The starting design was a 90-residue minibinder that laid a strand, a helix and nearby loops against an aspartyl protease from Eubacteriales.

Target sequence: MRITCRDGLLFISLEVSYQGGKKTVDNVVINTGASRTVISPDAVAEIGIKYGPGDRIVGAYGIGGQQYAFEKQVEGIRFGPFRVGACNVDFGLIDPEGNINGLLGLDLLMQAGVVIDLKNLLFYEGL

Starting binder: MKLTLGKGVIRVSSPEGRLDIYLYRDDDGNIVLEIDVYATKDATEPYPNRFTYSPDDDPDEVAESAARILRKFIKMFLQLDVEVDIELEN

Backbone model:
């Protein structure tokens, strides 16, 4: 999978599957400094992902300080050659201007077993 | 809705939850938008979110940014689309 490097950040796209819907989320930053993956609710609203009573409200840490997100179980996440089945993902405000729609954290990066090739800007499966 | 710097709390609720919203100056002169999220409209435990603007920032850009952030929180947690007007002079 090709990585786009701009503004000092590494960008990819991922696909979220929820309640029979699928949505490709562009402008997701690879963030090895974060334990949890966070996706902008605006990026996935059309497949029905939204806060509801009973959802956990969780702390999400970004460069600008602590903010709170809501957690949902999604049916799947795809990025590059990787597919993660049902998993919990956090949904919160990342970039109000809409230039960053997600932060791909260690929870999914480690589960998928990725290699980040910074020289070639490639993202592939480890052995 | 209209949110004026230093004019107390505004409360917004829906069946999903409640937000208590503050716009104030801190001790360093920064403008702070604080959005306290309550998981249900009857909840007593806030989850505070603070967005801080330097006193040197352009007031029109601050007002635009704060309004955008607040609209997104109201949509995200309460599923409401509201117009937000931020007034920084009082």
């Amino acid at each position: 999978m090709r990585i786009t490097c701009r503004d000092g950040l590494l960008f990819i796209s991922l696909e979220v599957s929820y309640q029979g819907g699928k949505k490709t989320v562009d402008n997701v930053v690879i963030n090895t400094g974060a334990s949890r993956t966070v996706i902008s609710p605006d990026a996935v609203a059309e497949i029905g992902i939204k806060y509801g009573p009973g959802d956990r409200i969780v702390g999400a840490y970004g460069i600008g300080g602590q903010q709170y997100a809501f957690e949902k179980q999604v049916e799947g996440i795809r990025f590059g050659p990787f597919r993660v089945g049902a998993c919990n993902v956090d949904f919160g405000l990342i970039d109000p201007e809409g230039n960053i729609n997600g932060l791909l954290g260690l929870d999914l990066l480690m589960q998928a077993g990725v290699v980040i090739d910074l020289k070639n800007l490639l993202f592939y499966e480890g052995l | 809705m209209k949110l004026t710097l230093g004019k107390g709390v505004i409360r917004v609720s829906s069946p999903e939850g409640r937000l208590d919203i503050y716009l104030y100056r801190d001790d360093d002169g920064n403008i702070v938008l604080e959005i306290d999220v309550y998981a249900t409209k009857d909840a007593t435990e806030p989850y505070p979110n603070r967005f801080t603007y330097s006193p040197d920032d352009d007031p029109d850009e601050v007002a635009e940014s704060a309004a955008r952030i607040l609209r997104k929180f109201i949509k995200m947690f309460l599923q409401l689309d509201v117009e937000v007007d931020i007034e920084l002079e009082n």

The binder's fifth strand ran alongside target Gln67 and Tyr68. Its first helix covered a hydrophobic surface including target Phe70, Leu93 and Pro96, and formed salt bridges to target Asp42 and Glu97. All structures and outcomes here were computed, and none was measured experimentally. Each round mutated the running best, and mutations were carried forward only where stated.

## Round 1

Phe51→Leu/Ile69→Arg/Met76→Gln replaced residues that touched, respectively, target Gln67; Leu93 and Pro96; and Pro41, Phe70 and Gly92. With these mutations, the target was predicted to be held far more weakly. No reliable binding mode emerged, possibly because polar side chains now faced a hydrophobic surface.

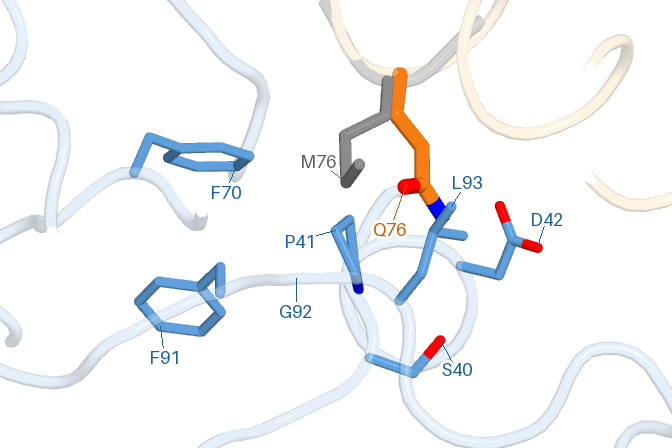
Binder Met76→Gln (old side chain gray, new orange) is shown with target residues in blue, including Pro41, Phe70 and Gly92. Each close-up shows one of several predicted models, with close polar atoms joined by dashes; some don't hold up in repeat predictions, and the text doesn't count them.

## Round 2

Lys72→Tyr/Gln79→Phe altered a lysine paired with target Asp42 and a glutamine touching target Lys50 and the Tyr51 backbone. This binder was expected to bind far less avidly than the running best. It could not be placed reliably, and losing the salt bridge may have contributed.

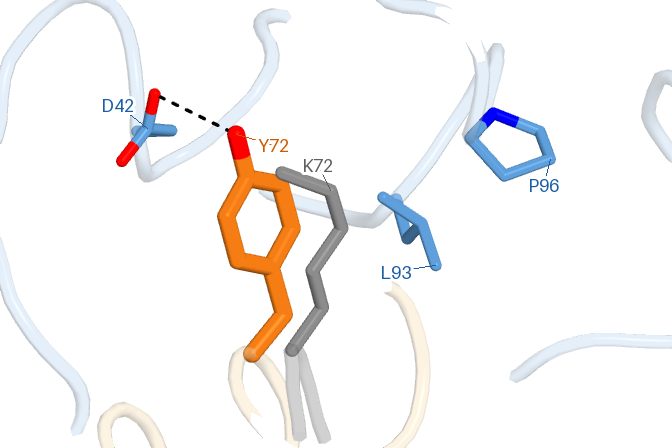
Binder Lys72→Tyr is shown with target Asp42, Leu93 and Pro96.

## Round 3

Ile69→Val/Lys72→Arg/Phe73→Trp changed three helix residues surrounding target Leu93. The variant gave a large predicted affinity loss. Val69 touched only target Pro96, but Trp73 still met Leu93, and Arg72 kept the salt bridge while adding hydrogen bonds to target Ser40 and the Asp95 backbone. These contacts did not readily explain the loss.

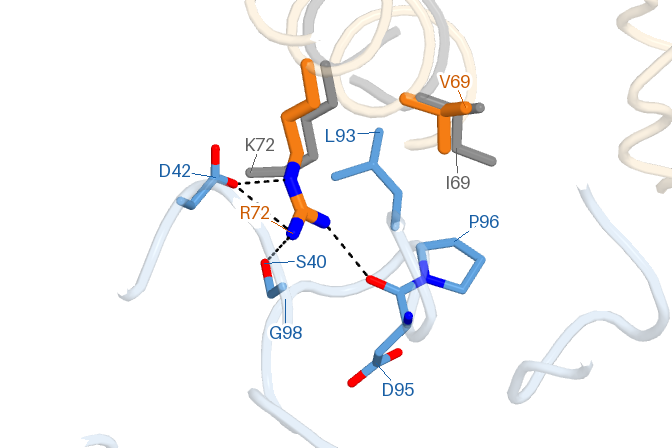
Binder Ile69→Val/Lys72→Arg is shown with target Ser40, Asp42, Leu93, Asp95 and Pro96.

## Round 4

Ile69→Met/Phe77→Ile changed contacts with target Leu93 and Pro96, and with target Tyr51, Ile57 and Phe70. A far weaker hold on the target was predicted. No dependable complex formed, perhaps because isoleucine could not fill the aromatic ring's place.

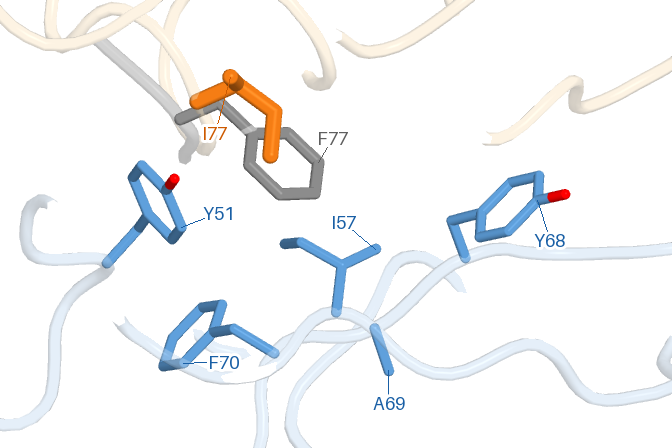
Binder Phe77→Ile is shown with target Tyr51, Ile57 and Phe70.

## Round 5

Tyr47→Phe/Ile69→Leu removed a hydroxyl beside target Ile57 and Tyr68 and shifted a branch point beside target Leu93 and Pro96. Binding was expected to be far less avid than for the running best. The binder's placement was uncertain, leaving the cost of these conservative changes unexplained.

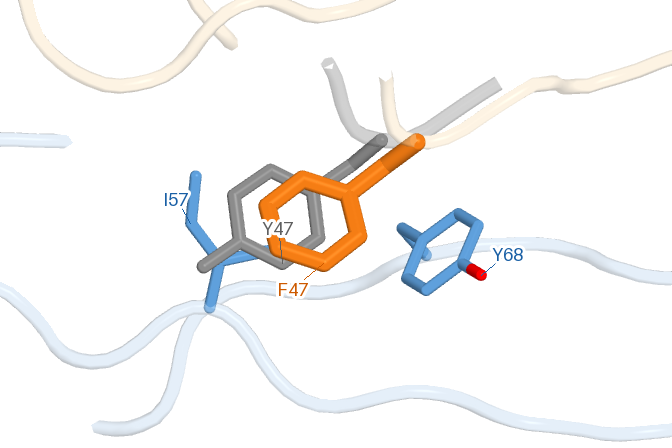
Binder Tyr47→Phe is shown with target Ile57 and Tyr68.

## Round 6

Glu16→Gln/Phe77→Trp neutralized a loop residue touching target Tyr51 and Pro53 and enlarged the ring against target Tyr51, Ile57 and Phe70. Predicted affinity rose, and the variant became the running best. Trp77 kept those contacts and added target Tyr68 and Ala69. Gln16 made no steady contact, while binder Thr40 reached target Pro53. The larger indole plausibly filled the site better, although neither mutation was tested alone.

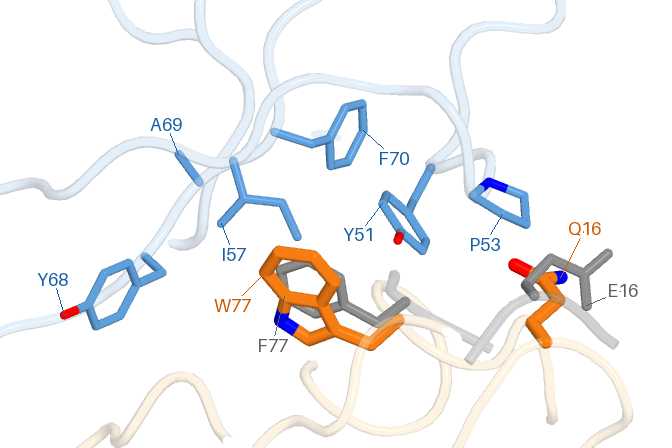
Binder Glu16→Gln/Phe77→Trp is shown with target Tyr51, Pro53, Ile57, Tyr68, Ala69 and Phe70.

## Round 7

Asn49→Ser/Phe51→Ser/Trp77→Met shortened two strand residues on target Gln67 and replaced the new indole. The target was predicted to be held far more weakly. Ser49 preserved a hydrogen bond to the target Tyr68 backbone, but Ser51 made only glancing contact and Met77 touched only target Tyr51. Lost packing was the likely cause.

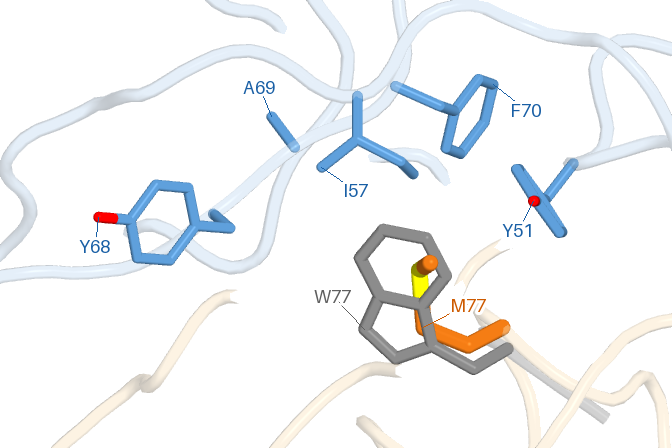
Binder Trp77→Met is shown with target Tyr51, Ile57, Tyr68, Ala69 and Phe70.

## Round 8

Thr40→Ser/Pro48→Ile/Phe73→Tyr changed residues on target Pro53, Tyr68 and Leu93, respectively. This binder was expected to bind about as avidly as the running best. Tyr73 retained its contact, whereas Ser40 and Ile48 largely lost theirs, suggesting that those two contributed little.

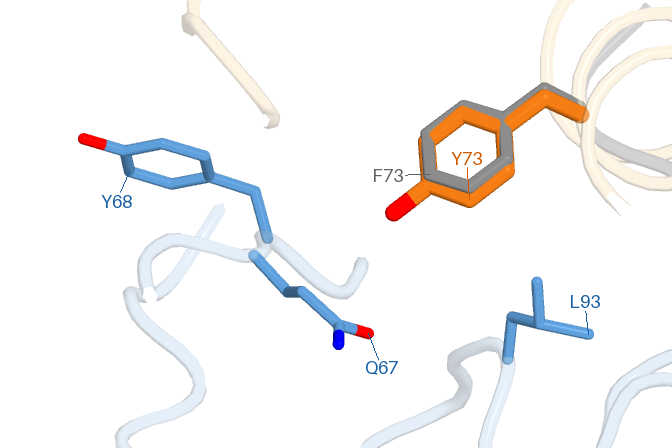
Binder Phe73→Tyr is shown with target Gln67, Tyr68 and Leu93.

## Round 9

Tyr47→Phe/Pro48→Leu/Lys72→Ser altered two strand residues on target Tyr68 and the lysine spanning target Asp42, Leu93 and Pro96. Predicted affinity fell. Phe47 packed as before, Leu48 grazed target Tyr68, and Ser72 reached only target Leu93. Binder Lys75 took over the salt bridge, apparently without fully compensating.

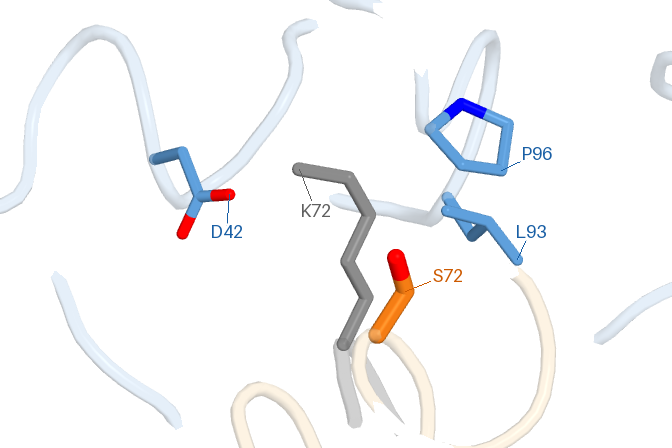
Binder Lys72→Ser is shown with target Asp42, Leu93 and Pro96.

## Round 10

Phe51→Met/Lys72→Asp replaced the ring on target Gln67 and reversed the charge facing target Asp42. The modelled hold on the target weakened. Met51 made no steady contact, and binder Trp77 lost target Ala69 and Phe70. Asp72 probably repelled target Asp42, although binder Lys75 again supplied a salt bridge.

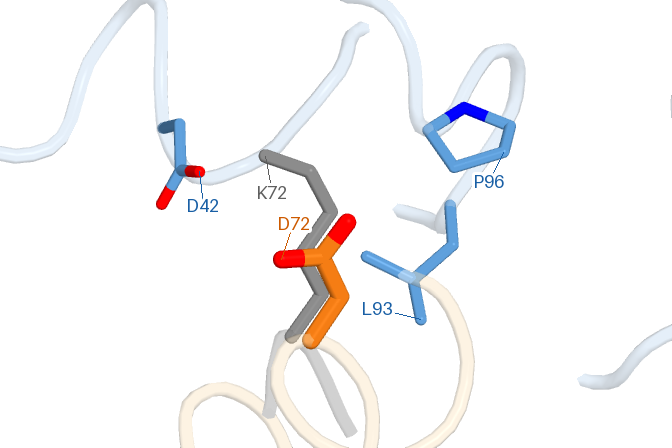
Binder Lys72→Asp is shown with target Asp42, Leu93 and Pro96.

## Round 11

Tyr47→Trp/Phe73→Gln exchanged the ring on target Ile57 and Tyr68 and that on target Leu93. This binder was expected to bind more avidly than the running best, and replaced it. Both positions kept their partners, and binder Arg50 gained a hydrogen bond to target Gln66, while binder Thr40 and Ile69 lost some packing. A better-seated strand may have accounted for the gain.

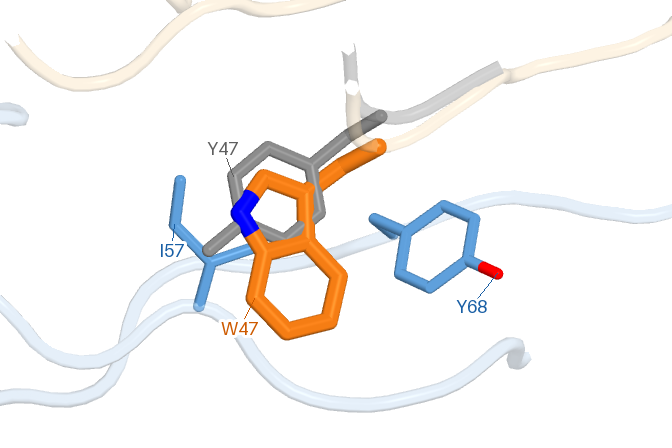
Binder Tyr47→Trp is shown with target Ile57 and Tyr68.

## Round 12

Ala39→Ile/Trp47→Phe enlarged a loop residue grazing target Tyr51 and Ile57 and shrank the ring on target Ile57 and Tyr68. Predicted affinity was about level. Ile39 rested against target Ile57 and Phe47 kept both partners, suggesting some latitude in ring size.

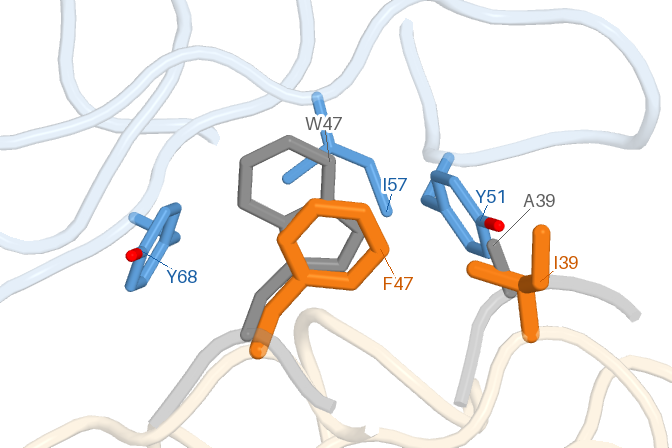
Binder Ala39→Ile/Trp47→Phe is shown with target Tyr51, Ile57 and Tyr68.

## Round 13

Trp47→Tyr/Ile69→Ala/Lys75→Arg restored tyrosine against target Ile57 and Tyr68, trimmed a residue on target Pro96, and replaced a lysine lacking steady contact. The target was predicted to be held more tightly, and all three mutations were carried forward. Tyr47 and Ala69 kept their partners, and Arg75 joined binder Lys72 in pairing with target Asp42. Binder Phe51 gained target Leu93 and Pro96, and binder Arg50 made a backbone hydrogen bond with target Gln67. The added salt bridge and the room left by alanine may both have helped.

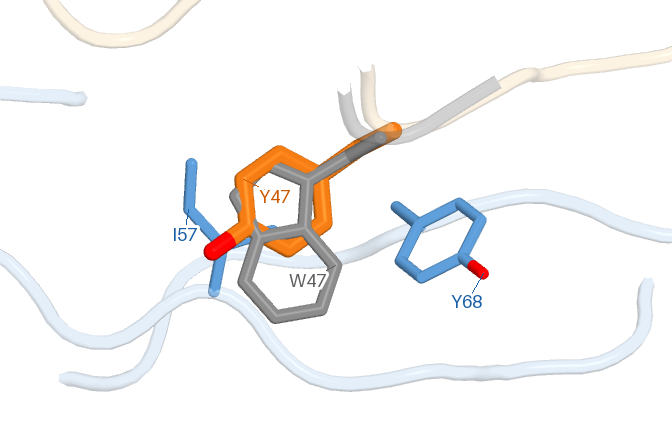
Binder Trp47→Tyr is shown with target Ile57 and Tyr68.

## Round 14

Ala39→Val/Phe51→His changed the loop residue near target Tyr51 and Ile57 and the ring on target Gln67, Leu93 and Pro96. Binding was expected to be about as avid as for the running best. Val39 remained peripheral, while His51 hydrogen-bonded to target Gln67, perhaps offsetting lost packing.

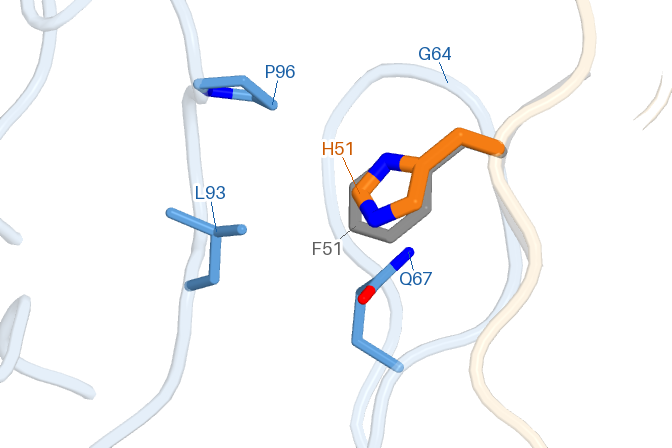
Binder Phe51→His is shown with target Gly64, Gln67, Leu93 and Pro96.

## Round 15

Tyr47→Phe/Phe51→His/Arg68→His altered the strand rings on target Tyr68 and Gln67 and the arginine paired with target Glu97. The prediction was approximate parity in affinity. Phe47 packed as before and His51 made only light contact. His68 lost the salt bridge but hydrogen-bonded to the target Pro96 backbone, suggesting that the bridge was replaceable.

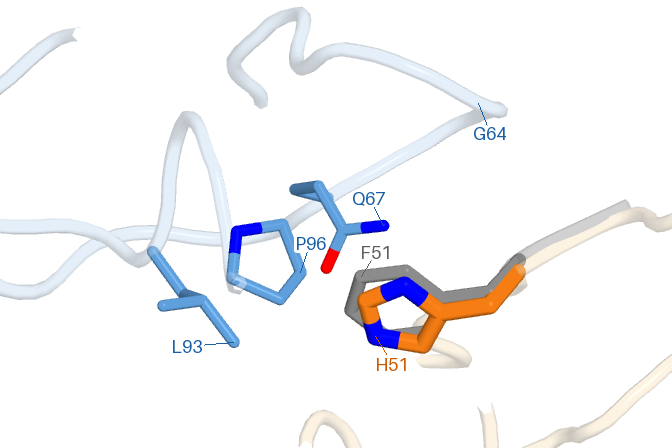
Binder Phe51→His is shown with target Gly64, Gln67, Leu93 and Pro96.

## Round 16

Tyr47→Lys/Phe51→His/Arg68→Tyr revisited the same positions, facing target Tyr68, Gln67 and Glu97. A weaker hold on the target was predicted. Lys47 still touched target Ile57 and Tyr68. Binder Tyr68 hydrogen-bonded to the target Pro96 backbone, while binder Ala69 and Lys72 each lost an interaction with that proline. Either removing the ring at 47 or adding bulk at 68 could have been responsible.

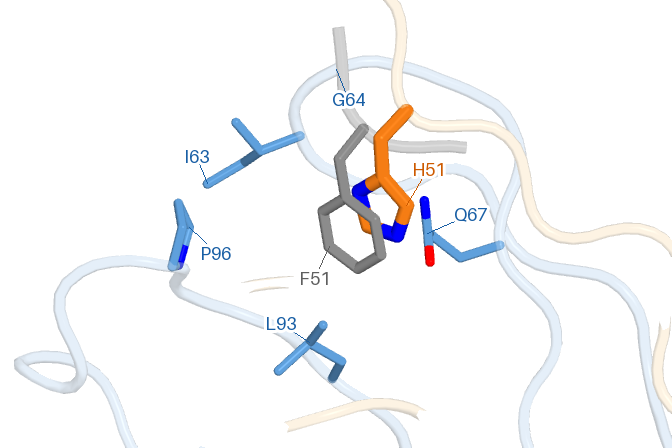
Binder Phe51→His is shown with target Ile63, Gly64, Gln67, Leu93 and Pro96.

## Round 17

Phe51→Leu/Ala69→Glu/Arg75→Glu changed two residues on target Pro96 and a partner of target Asp42. This binder was expected to bind far less avidly than the running best. Leu51 retained only target Pro96, Glu69 made marginal contact, and binder Arg50 lost its backbone hydrogen bonds to the target. Glu75 lay near target Asp42, so repulsion probably compounded the looser fit.

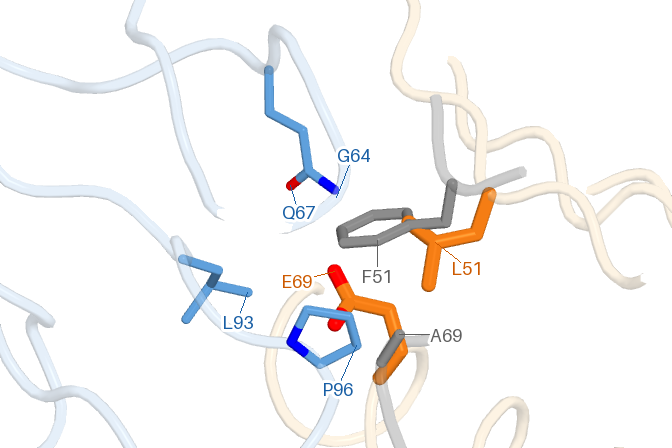
Binder Phe51→Leu/Ala69→Glu is shown with target Gly64, Gln67, Leu93 and Pro96.

## Round 18

Ser65→Tyr/Gln79→His replaced residues hydrogen-bonded to target Glu97 and the target Tyr51 backbone. Predicted affinity was essentially unchanged. Tyr65 traded its hydrogen bond for packing and His79 reproduced the glutamine's contacts, suggesting tolerance at both ends of the interface.

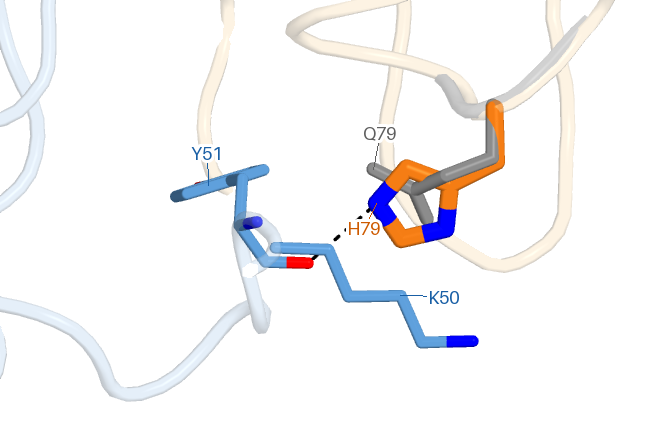
Binder Gln79→His is shown with target Lys50 and Tyr51.

## Round 19

Gln16→Tyr/Lys72→Glu/Arg75→Tyr changed a loop residue grazing target Tyr51 and both partners of target Asp42. The target was predicted to be held far more weakly. Tyr16 and Tyr75 reached target Pro53 and Ala45, but both salt bridges disappeared, and Glu72 probably repelled the aspartate.

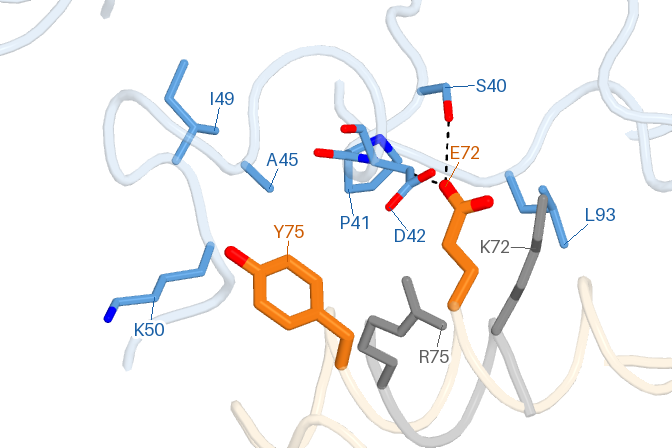
Binder Lys72→Glu/Arg75→Tyr is shown with target residues including Asp42, Ala45 and Leu93.

## The resulting design

The best design came from round 13 and carried Glu16→Gln/Ile69→Ala/Phe73→Gln/Lys75→Arg/Phe77→Trp. It was predicted to bind far better than the starting design, through a confidently modelled interface.

Final binder: MKLTLGKGVIRVSSPQGRLDIYLYRDDDGNIVLEIDVYATKDATEPYPNRFTYSPDDDPDEVAESAARALRKQIRMWLQLDVEVDIELEN

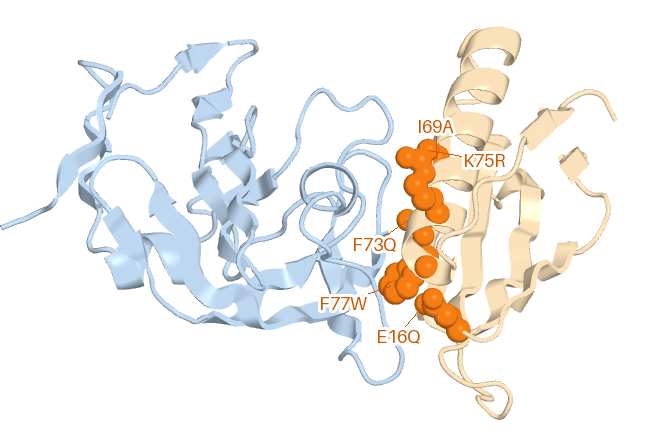
The whole complex is shown with the target pale blue, the binder pale orange and side chains differing from the start as orange spheres.

Because mutations were always combined, preferences at single positions remained inferences. On the binder helix, the predictions favored tryptophan at 77 against target Tyr51, Ile57 and Phe70, with hydrophobic Met76 beside it. They also favored Lys72 and Arg75 facing target Asp42 and, in the final context, a small residue at 69 against target Pro96.

On the binder strand, they favored an aromatic ring at 47 against target Ile57 and Tyr68, phenylalanine or histidine at 51, and hydrogen bonds from Asn49, Arg50 and Thr52 to the target backbone between Gly64 and Tyr68. Binder positions 39, 40, 48 and 65 appeared permissive, 73 accepted tyrosine or glutamine, and 79 accepted histidine. The changes to avoid, by these predictions, were a smaller aliphatic residue at 77, a charge at 69, and acidic residues at 72 or 75 beside target Asp42.